The target is an ANTAR domain-containing protein from Aurantimonas, or possibly one domain of it. Its binding site is mostly helical, with adjoining loops whose small residues leave the backbone accessible for hydrogen bonding.

Target sequence: MDQIQTQALEAVARASAAGSLLIVRQTAARIATANGISSEEHIDELARIIIGEGGRLGVAMEPGLREAIERLKSEGGGSSVAL

The binder is an antibody Fv, which starts as: VH: QVQLQQSDAELVKPGASVKISCKASGYTFTSHQTHWAKQKPEQGLEWIGYILPLNGNTKYNEKFKGKATLTADKSSSTAYMQLNSLTSEDSAVYFCKRDLLGHWGQGTTLTVSS VL: DIQMTQSPASLSVSVGETVTITCRASENIGTYLAWYQQKQGKSPQLLVYAASNLADGVPSRFSGSGSGTQYSLKINSLQSEDFGSYYCQHLRSEPFTFGGGTRLEIK

Predicted complex (target, then binder):
């Protein structure tokens, strides 16, 4: 967790310094992959950490609509696979 | 280009109030915090607080509660800091900045002369 | 409040020398620290964020290090344009306090 916290801070601080838009779910997924995390629950927790850091450093954030769409497709796809 | 254009230097008497403006351009003003800092000539920097223009939320350094009031006008992309009950201790250069680590305005010099 | 103790307060050095400026935090701030450079009459500019990451456009002769409560900014092979004041700031929690500053004077 200390490494993950540090990586979240680094991503958010870079965005703060550059004034760039932080796409929360994409950032969470990238950090999760780098740390061998694939659980959606753990990725959601990492996203919450990133949102907290973004608020602290005053970074403009977007939830990651593309990632949210992919999650909805994955969840819906599991229930509607029987075409 | 990111730009934070602050209002001109002020010379005021003790007991007065002043309102310093910070006009933002080159970024989405409402989505970024606007922070304020104070710098006295022989001392370093002090963090005053911030406002998020989107919803008007503010945070203040306790040292500046009652002294500073932060507001924002979304339609003009302008943040404001009002300083009340001025004393010589308020004489300083005041900066606005985008986010905690972002771009700084050019500074506004406030001189409180008795 | 987290207090930042910065040293030295001032330094006179020659071009080409190596300089180290330090900040100590009154409590653990992890890597939540930034360094700024301020030239005479100008606004501060970010040099380092998250203790060790160089901001865009900052020359590689600058480096930041440290974690916990002890932090350093190192300037290798000083250039004449490095003259000015340097500040650390913690990013851990409100209030985001600054160090007292270091004035770097070049002979």
């Amino acid at each position: 967790m200390d490494q993950i916290q540090t990586q979240a801070l680094e991503a958010v601080a870079r965005a703060s310094a550059a004034g760039s838009l932080l796409i929360v779910r994409q950032t969470a997924a990238r950090i999760a992959t780098a740390n061998g995390i694939s659980s959606e629950e753990h990725i959601d927790e990492l996203a919450r950490i990133i949102i907290g850091e973004g608020g602290r450093l005053g970074v403009a954030m977007e939830p990651g609509l593309r990632e949210a769409i992919e999650r909805l497709k994955s969840e819906g796809g599991g229930s509607s696979v029987a075409l | 280009q990111v730009q934070l254009q602050q209002s001109d230097a002020e010379l005021v008497k003790p007991g007065a109030s002043v309102k310093i403006s910070c006009k933002a351009s080159g970024y989405t003003f409402t989505s970024h915090q606007t922070h304020w800092a104070k710098q006295k000539p022989e001392q370093g920097l002090e963090w005053i607080g911030y406002i998020l223009p989107l919803n008007g939320n503010t945070k203040y350094n306790e040292k500046f509660k009652g002294k500073a009031t932060l507001t924002a006008d979304k339609s003009s992309s302008t943040a404001y800091m009002q300083l009340n009950s001025l004393t010589s201790e308020d004489s300083a250069v005041y900066f606005c900045k985008r986010d905690l680590l972002g771009h700084w305005g050019q500074g506004t010099t406030l001189t409180v002369s008795s | 409040d987290i207090q930042m103790t910065q040293s030295p307060a001032s330094l006179s050095v020659s071009v080409g020398e190596t300089v180290t400026i330090t900040c100590r935090a009154s409590e653990n701030i992890g890597t939540y620290l930034a360094w700024y450079q301020q030239k005479q009459g100008k606004s501060p500019q970010l040099l380092v964020y998250a203790a060790s990451n160089l901001a865009d456009g900052v020359p590689s002769r600058f480096s930041g290090s440290g974690s916990g409560t002890q932090y350093s900014l190192k300037i290798n092979s000083l250039q004449s344009e490095d003259f000015g004041s340097y500040y650390c700031q913690h990013l851990r929690s409100e209030p985001f306090t600054f160090g007292g500053g270091t004035r770097l004077e070049i002979k």

Numbering runs sequentially along each chain and follows no antibody scheme. Binder residues carry the label VH or VL, and unlabelled residues belong to the target. Each mutant is built on and compared with the template, the best design so far. All structures and binding outcomes here come from computation, not measurement.

## Mutant 1: VH Gly26Lys

The VH Gly26Lys mutation boosts predicted affinity for the target. Neither glycine nor lysine makes a lasting target contact from this CDR-H1 position, so the contacts do not explain the gain. The edit joins the template.

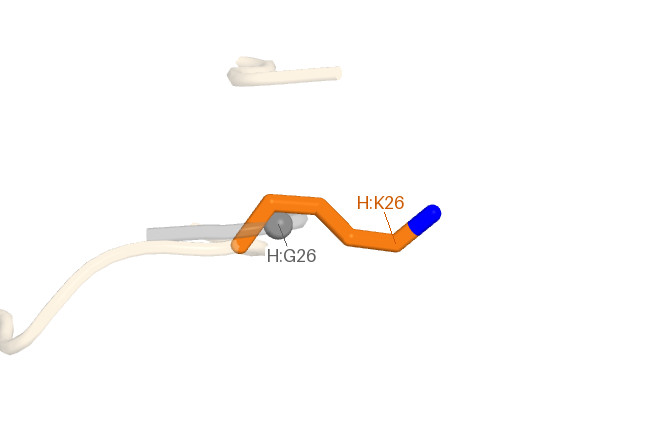
VH Gly26Lys, with no target residue near enough to draw; close-ups show the old side chain in gray, the new one in orange and any target residues in blue. Only one of the repeated predictions is pictured each time, with dashes for its possible hydrogen bonds; only those that persist from model to model count as bonds in the text.

## Mutant 2: VL Gly30Gln

According to the prediction, VL Gly30Gln makes the binder worse at holding the target. In CDR-L1, glycine grazes target Met1, while glutamine grazes Leu9. The longer side chain adds no substantial contact, though the cause of the loss is unclear. Glycine stays.

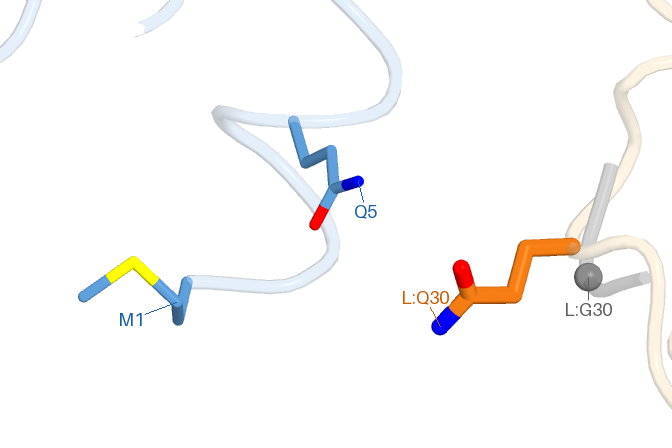
VL Gly30Gln beside target Met1 and Gln5.

## Mutant 3: VH Asp99Gly

The VH Asp99Gly variant is expected to bind less avidly than the template. The CDR-H3 aspartate rests against target Gly58 and Val59, whereas glycine only brushes Leu57 and Gly58. VL Leu46 also loses its contact with Ala17. Removing the side chain probably costs packing and loosens the loop, and the edit is dropped.

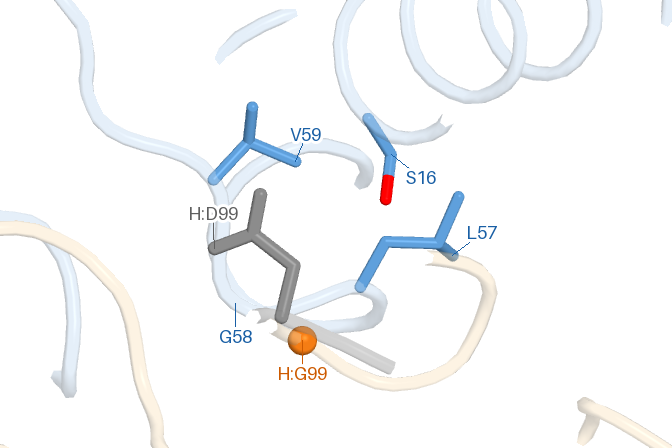
VH Asp99Gly with target Ser16, Leu57, Gly58 and Val59.

## Mutant 4: VL Arg92His

Think of VL Arg92His as a large downgrade to predicted binding. The CDR-L3 arginine hydrogen bonds through its backbone to target Arg56, placing two positive charges close together. Histidine keeps the bond and removes that pairing, but the binder shifts. VH Ser31 leaves Ala60, VH Gln33 loses a backbone hydrogen bond with Gly58, and VL Leu46 leaves Ala17. Relieving an apparent repulsion need not help the whole interface. Arginine stays.

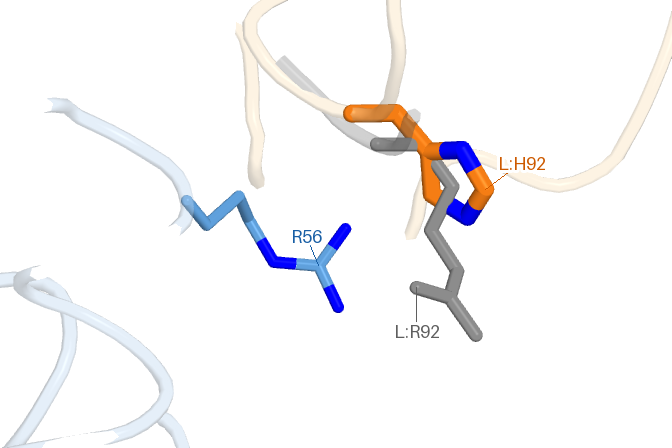
VL Arg92His beside target Arg56.

## Mutant 5: VL Tyr32Asp

In terms of modelled binding, VL Tyr32Asp is a long step backward from the template. This CDR-L1 tyrosine lies against target Met1, Leu9, Glu53 and Arg56, and hydrogen bonds to Gln5 and Glu53. With aspartate, the binder cannot be placed reliably. Losing the broad ring and bringing a negative charge near Glu53 are both plausible causes. The template keeps tyrosine.

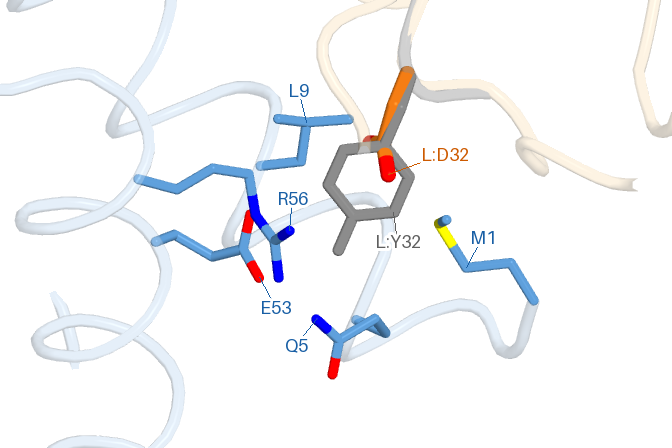
VL Tyr32Asp overlaid on the template pose, with target Met1, Gln5, Leu9, Glu53 and Arg56.

## Mutant 6: VL Arg92Tyr

The VL Arg92Tyr mutation severely compromises predicted affinity. No dependable bound arrangement emerges, so the fate of the backbone bond to target Arg56 is unknown. Tyrosine could make that bond too, which leaves the loss unexplained. The template is unchanged.

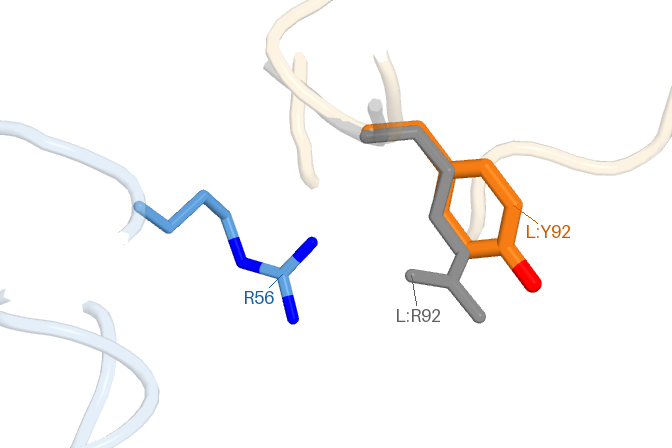
VL Arg92Tyr overlaid on the template pose, beside target Arg56.

## Mutant 7: VL Thr31Ser, Tyr49Ile and Phe96Trp

According to the prediction, VL Thr31Ser, VL Tyr49Ile and VL Phe96Trp together make the binder much worse at holding the target. In the template, VL Thr31 in CDR-L1 skims Met1, Thr6 and Leu9, and VL Phe96 in CDR-L3 leans on Arg56. The framework residue VL Tyr49 covers Glu10, Ala13 and Arg14, hydrogen bonding to the last.

The mutant's placement is uncertain. Isoleucine lacks tyrosine's ring and hydroxyl, and tryptophan may crowd Arg56, but the effects cannot be separated. All three edits are discarded.

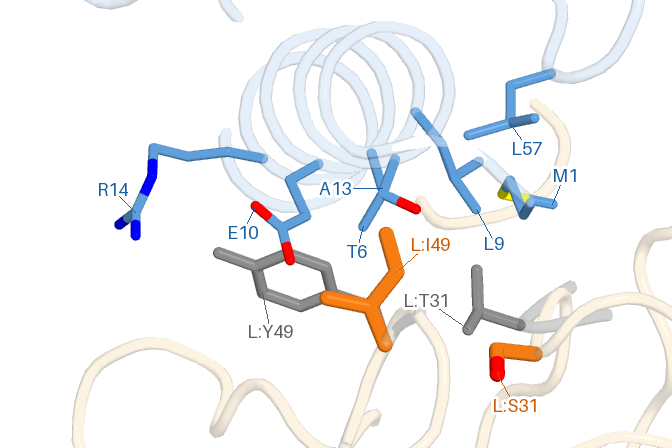
VL Tyr49Ile and VL Thr31Ser overlaid on the template pose, with target residues including Thr6, Leu9, Glu10, Ala13 and Arg14.

## Mutant 8: VH Arg98Lys, VL Asn53Ser and VL Arg92Gln

The variant carrying VH Arg98Lys, VL Asn53Ser and VL Arg92Gln is expected to bind far less avidly than the template. All three original residues make hydrogen bonds: VH Arg98 in CDR-H3 to the backbone of Ser16 and Ala17, VL Asn53 in CDR-L2 to Glu10, and the VL Arg92 backbone to Arg56.

The new complex is too uncertain to read. Lysine keeps arginine's charge without its spread of hydrogen bond donors, and serine may not reach Glu10, but no single edit can be blamed. None is kept.

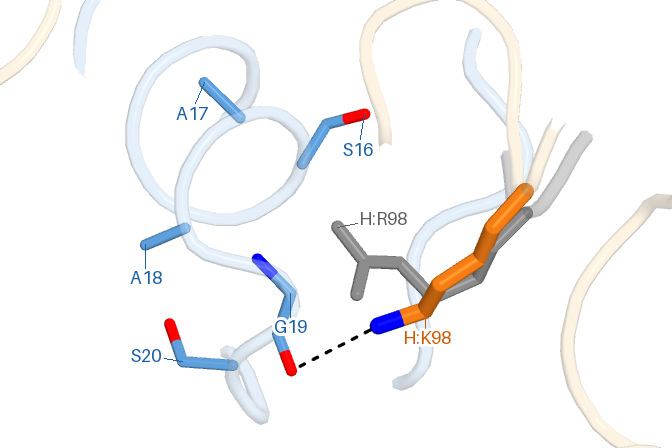
VH Arg98Lys with target Ser16 through Ser20.

## Mutant 9: VH Leu52Gly, VH Leu101Tyr and VL Tyr32Phe

Think of VH Leu52Gly, VH Leu101Tyr and VL Tyr32Phe as a major joint downgrade to computed binding. In the template, VH Leu52 in CDR-H2 touches Ser80, while VH Leu101 in CDR-H3 sits against Ala13 and Leu57 and bonds through its backbone to Ser16.

The mutant finds no convincing fit. Glycine removes a packing side chain, tyrosine may be too bulky at VH 101, and phenylalanine lacks the hydroxyl with which VL Tyr32 can bond to Gln5 and Glu53. Any of these could contribute, and the set is dropped.

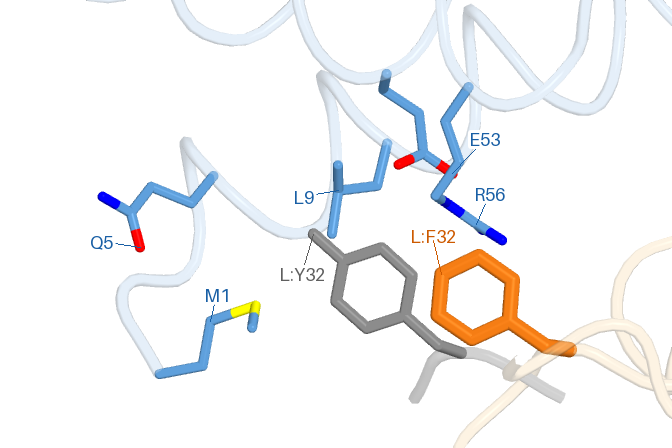
VL Tyr32Phe with target Met1, Gln5, Leu9, Glu53 and Arg56.

## Mutant 10: VH Ser31Trp

In terms of predicted binding, VH Ser31Trp is an improvement over the template. The CDR-H1 serine touches target Ala60 and bonds through its backbone to Ser80. Tryptophan instead spreads across Arg71, Leu72, Glu75 and Ser79, and hydrogen bonds to Glu75. Its large ring and NH donor seem well suited to this partly nonpolar, partly charged patch.

The binder also moves. VH Thr28 and VH His32 gain hydrogen bonds to Ser79, and VH Leu101 settles against Ser16. In exchange, VH His32 leaves Ala60, and VH Gln33 gives up bonds to the Gly55 and Gly58 backbones. The edit joins the template.

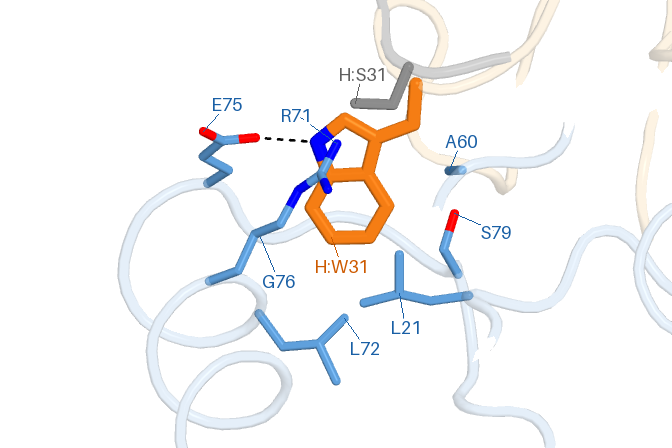
VH Ser31Trp, with the previous binder overlaid on the new pose, near target Leu21, Ala60, Arg71, Leu72, Glu75 and Ser79.

## Mutant 11: VL Leu91Gln

The VL Leu91Gln mutation sharply compromises computed affinity. The CDR-L3 leucine makes only glancing contact with target Arg56 and Leu57, yet glutamine leaves the binder without a reliable position. A compact nonpolar side chain here may support the surrounding loops. Leucine stays.

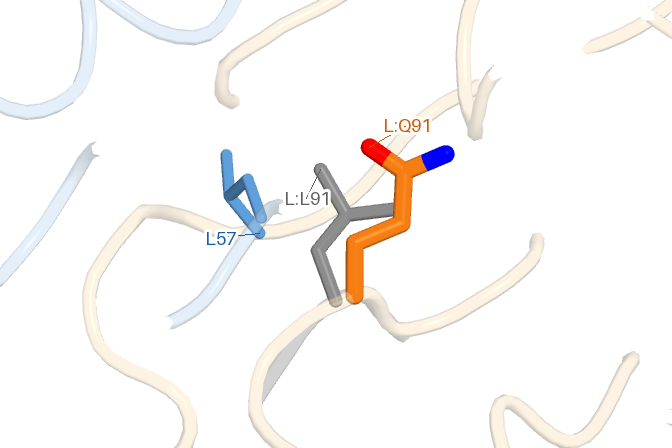
VL Leu91Gln overlaid on the template pose, beside target Leu57.

## Mutant 12: VH Asp99Asn

According to the prediction, VH Asp99Asn makes the binder better at holding the target. In the current template, aspartate rests on target Ser16. Asparagine keeps that contact and adds a hydrogen bond to the Ser16 backbone, plausibly because its amide can donate to a carbonyl, which a carboxylate cannot. Unlike glycine, it also preserves the side chain's size.

Nearby, VH Arg98 trades its bond to the Ser16 backbone for one to the Ala18 backbone, and VH His32 switches from Ser79 to the Gly19 backbone. The edit is carried forward.

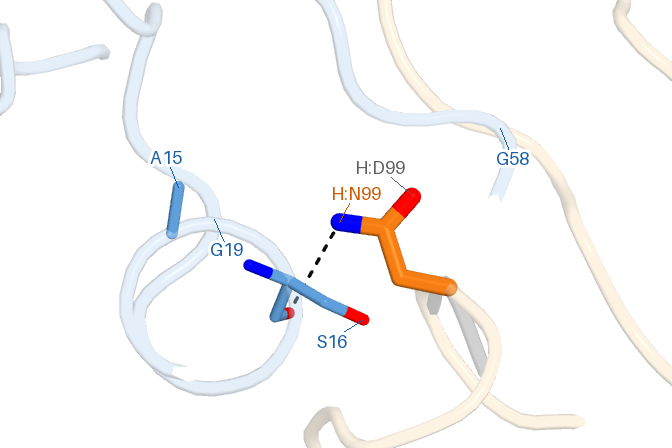
VH Asp99Asn with target Ala15, Ser16, Gly19 and Gly58.

## Mutant 13: VL Leu91Tyr

The VL Leu91Tyr variant is predicted to bind less avidly than the template. Tyrosine engages the target more than leucine does, pressing on Leu57 and bonding through its backbone to Arg56. However, VL Tyr49 loses Glu10 and VL Ala50 loses Leu9, while the charge of VL Arg92 is no longer close to Arg56. The larger ring may gain local contact at the cost of packing elsewhere. Leucine is retained.

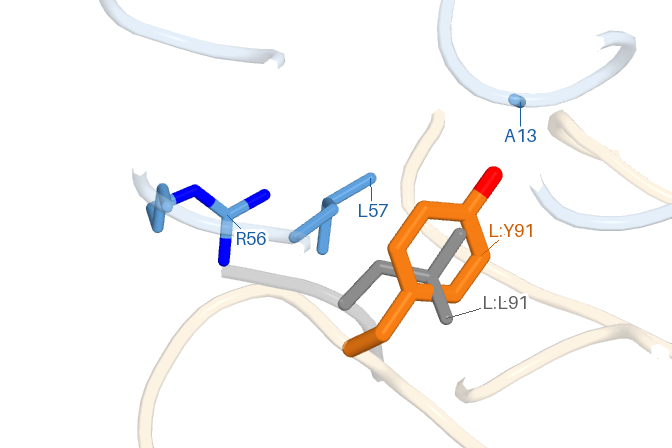
VL Leu91Tyr with target Ala13, Arg56 and Leu57.

## Mutant 14: VL Thr31Leu, Asp56Lys and Arg92Tyr

Think of VL Thr31Leu, VL Asp56Lys and VL Arg92Tyr together as an upgrade to modelled binding. Where threonine only skims Thr6 and Leu9, VL Leu31 lays its larger nonpolar side chain against Met1 and Thr6. VL 56, in CDR-L2, has no persistent target contact before or after. VL Tyr92 keeps the backbone bond to target Arg56 without the neighbouring positive charge, and VL Tyr32 gains contact with Leu57.

Better packing and less repulsion may both help, but no edit can be credited individually. VL Arg92Tyr alone is strongly unfavorable in mutant 6, so its effect appears to depend on the surrounding sequence. All three edits enter the template.

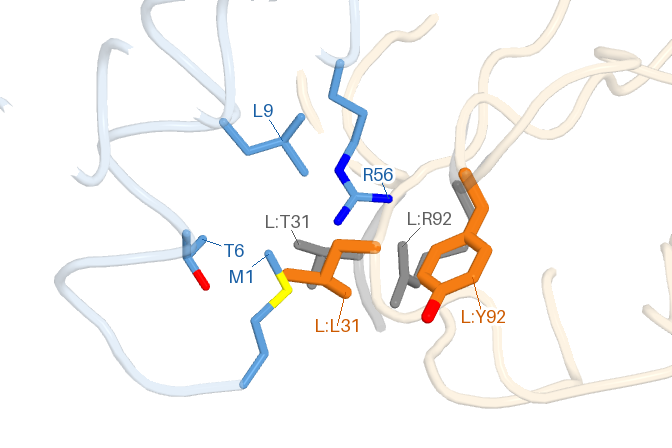
VL Thr31Leu and VL Arg92Tyr with target Met1, Thr6, Leu9 and Arg56.

## Mutant 15: VL Glu94Gln

In terms of predicted binding, VL Glu94Gln is neither a clear gain nor a clear loss. Neither residue keeps in touch with the target from this CDR-L3 position, which may be why removing the charge matters little. The template keeps glutamate.

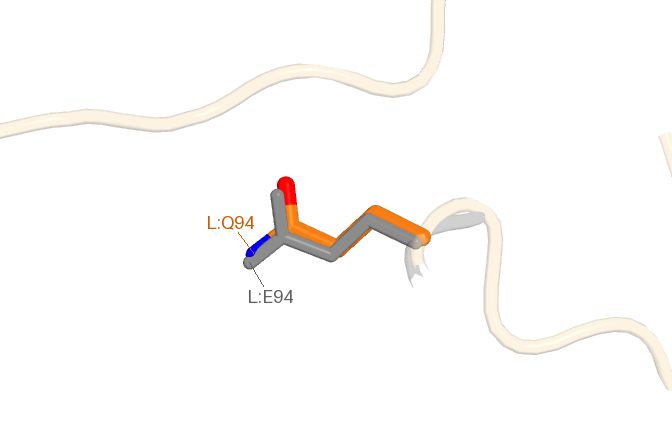
VL Glu94Gln, with no target residue near enough to draw.

## Mutant 16: VL Leu91Asp

The VL Leu91Asp mutation greatly compromises expected affinity. Leucine lightly touches target Arg56 and Leu57, whereas aspartate yields no trustworthy complex. As with glutamine, a polar group may disturb a position that needs nonpolar support. The edit is discarded.

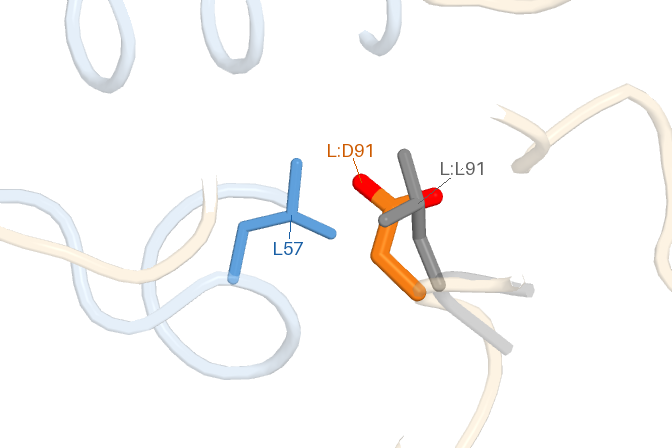
VL Leu91Asp overlaid on the template pose, beside target Leu57.

## The resulting design

The best design is mutant 14, carrying VH Gly26Lys, VH Ser31Trp, VH Asp99Asn, VL Thr31Leu, VL Asp56Lys and VL Arg92Tyr. It is predicted to bind far better than the starting Fv, with a confidently modelled interface.

Final sequence: VH: QVQLQQSDAELVKPGASVKISCKASKYTFTWHQTHWAKQKPEQGLEWIGYILPLNGNTKYNEKFKGKATLTADKSSSTAYMQLNSLTSEDSAVYFCKRNLLGHWGQGTTLTVSS VL: DIQMTQSPASLSVSVGETVTITCRASENIGLYLAWYQQKQGKSPQLLVYAASNLAKGVPSRFSGSGSGTQYSLKINSLQSEDFGSYYCQHLYSEPFTFGGGTRLEIK

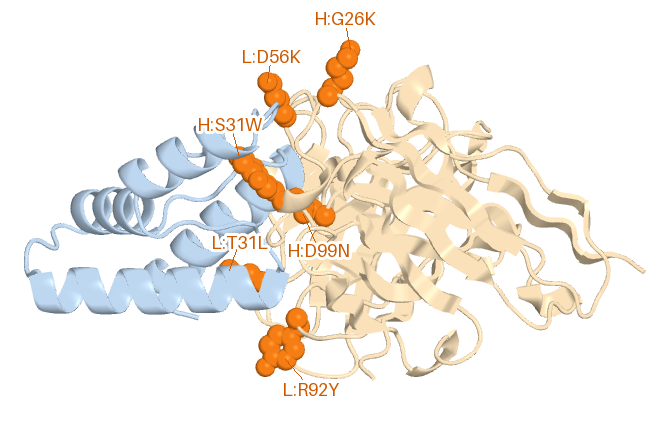
The whole final complex, with the target in pale blue, the binder in pale orange and side chains that differ from the start as orange spheres.

On the VH side, the predictions favor a large aromatic residue, tryptophan, at VH 31 to cover target Leu21, Arg71, Leu72, Glu75 and Ser79. They also favor hydrogen bond donors facing the backbone from Ser16 to Gly19, supplied by VH His32, VH Arg98 and VH Asn99, with VH Leu101 packed alongside.

On the VL side, the favored design has tyrosine at VL 32 and VL 49, combining ring packing with hydrogen bonds to Glu53 and Arg14, respectively. Nonpolar VL Leu31 meets Met1 and Thr6. Support for the residues at VH 98, VH 101, VL 31 and VL 49 is less direct, since they change only in combinations.

The predictions argue against aspartate at VL 32, glycine at VH 99, glutamine at VL 30, and polar or bulkier replacements for VL Leu91, despite its scant target contact. VL 92 holds target Arg56 through its backbone, yet both lone substitutions there fare badly, so tyrosine is favored only in the company of the other retained edits.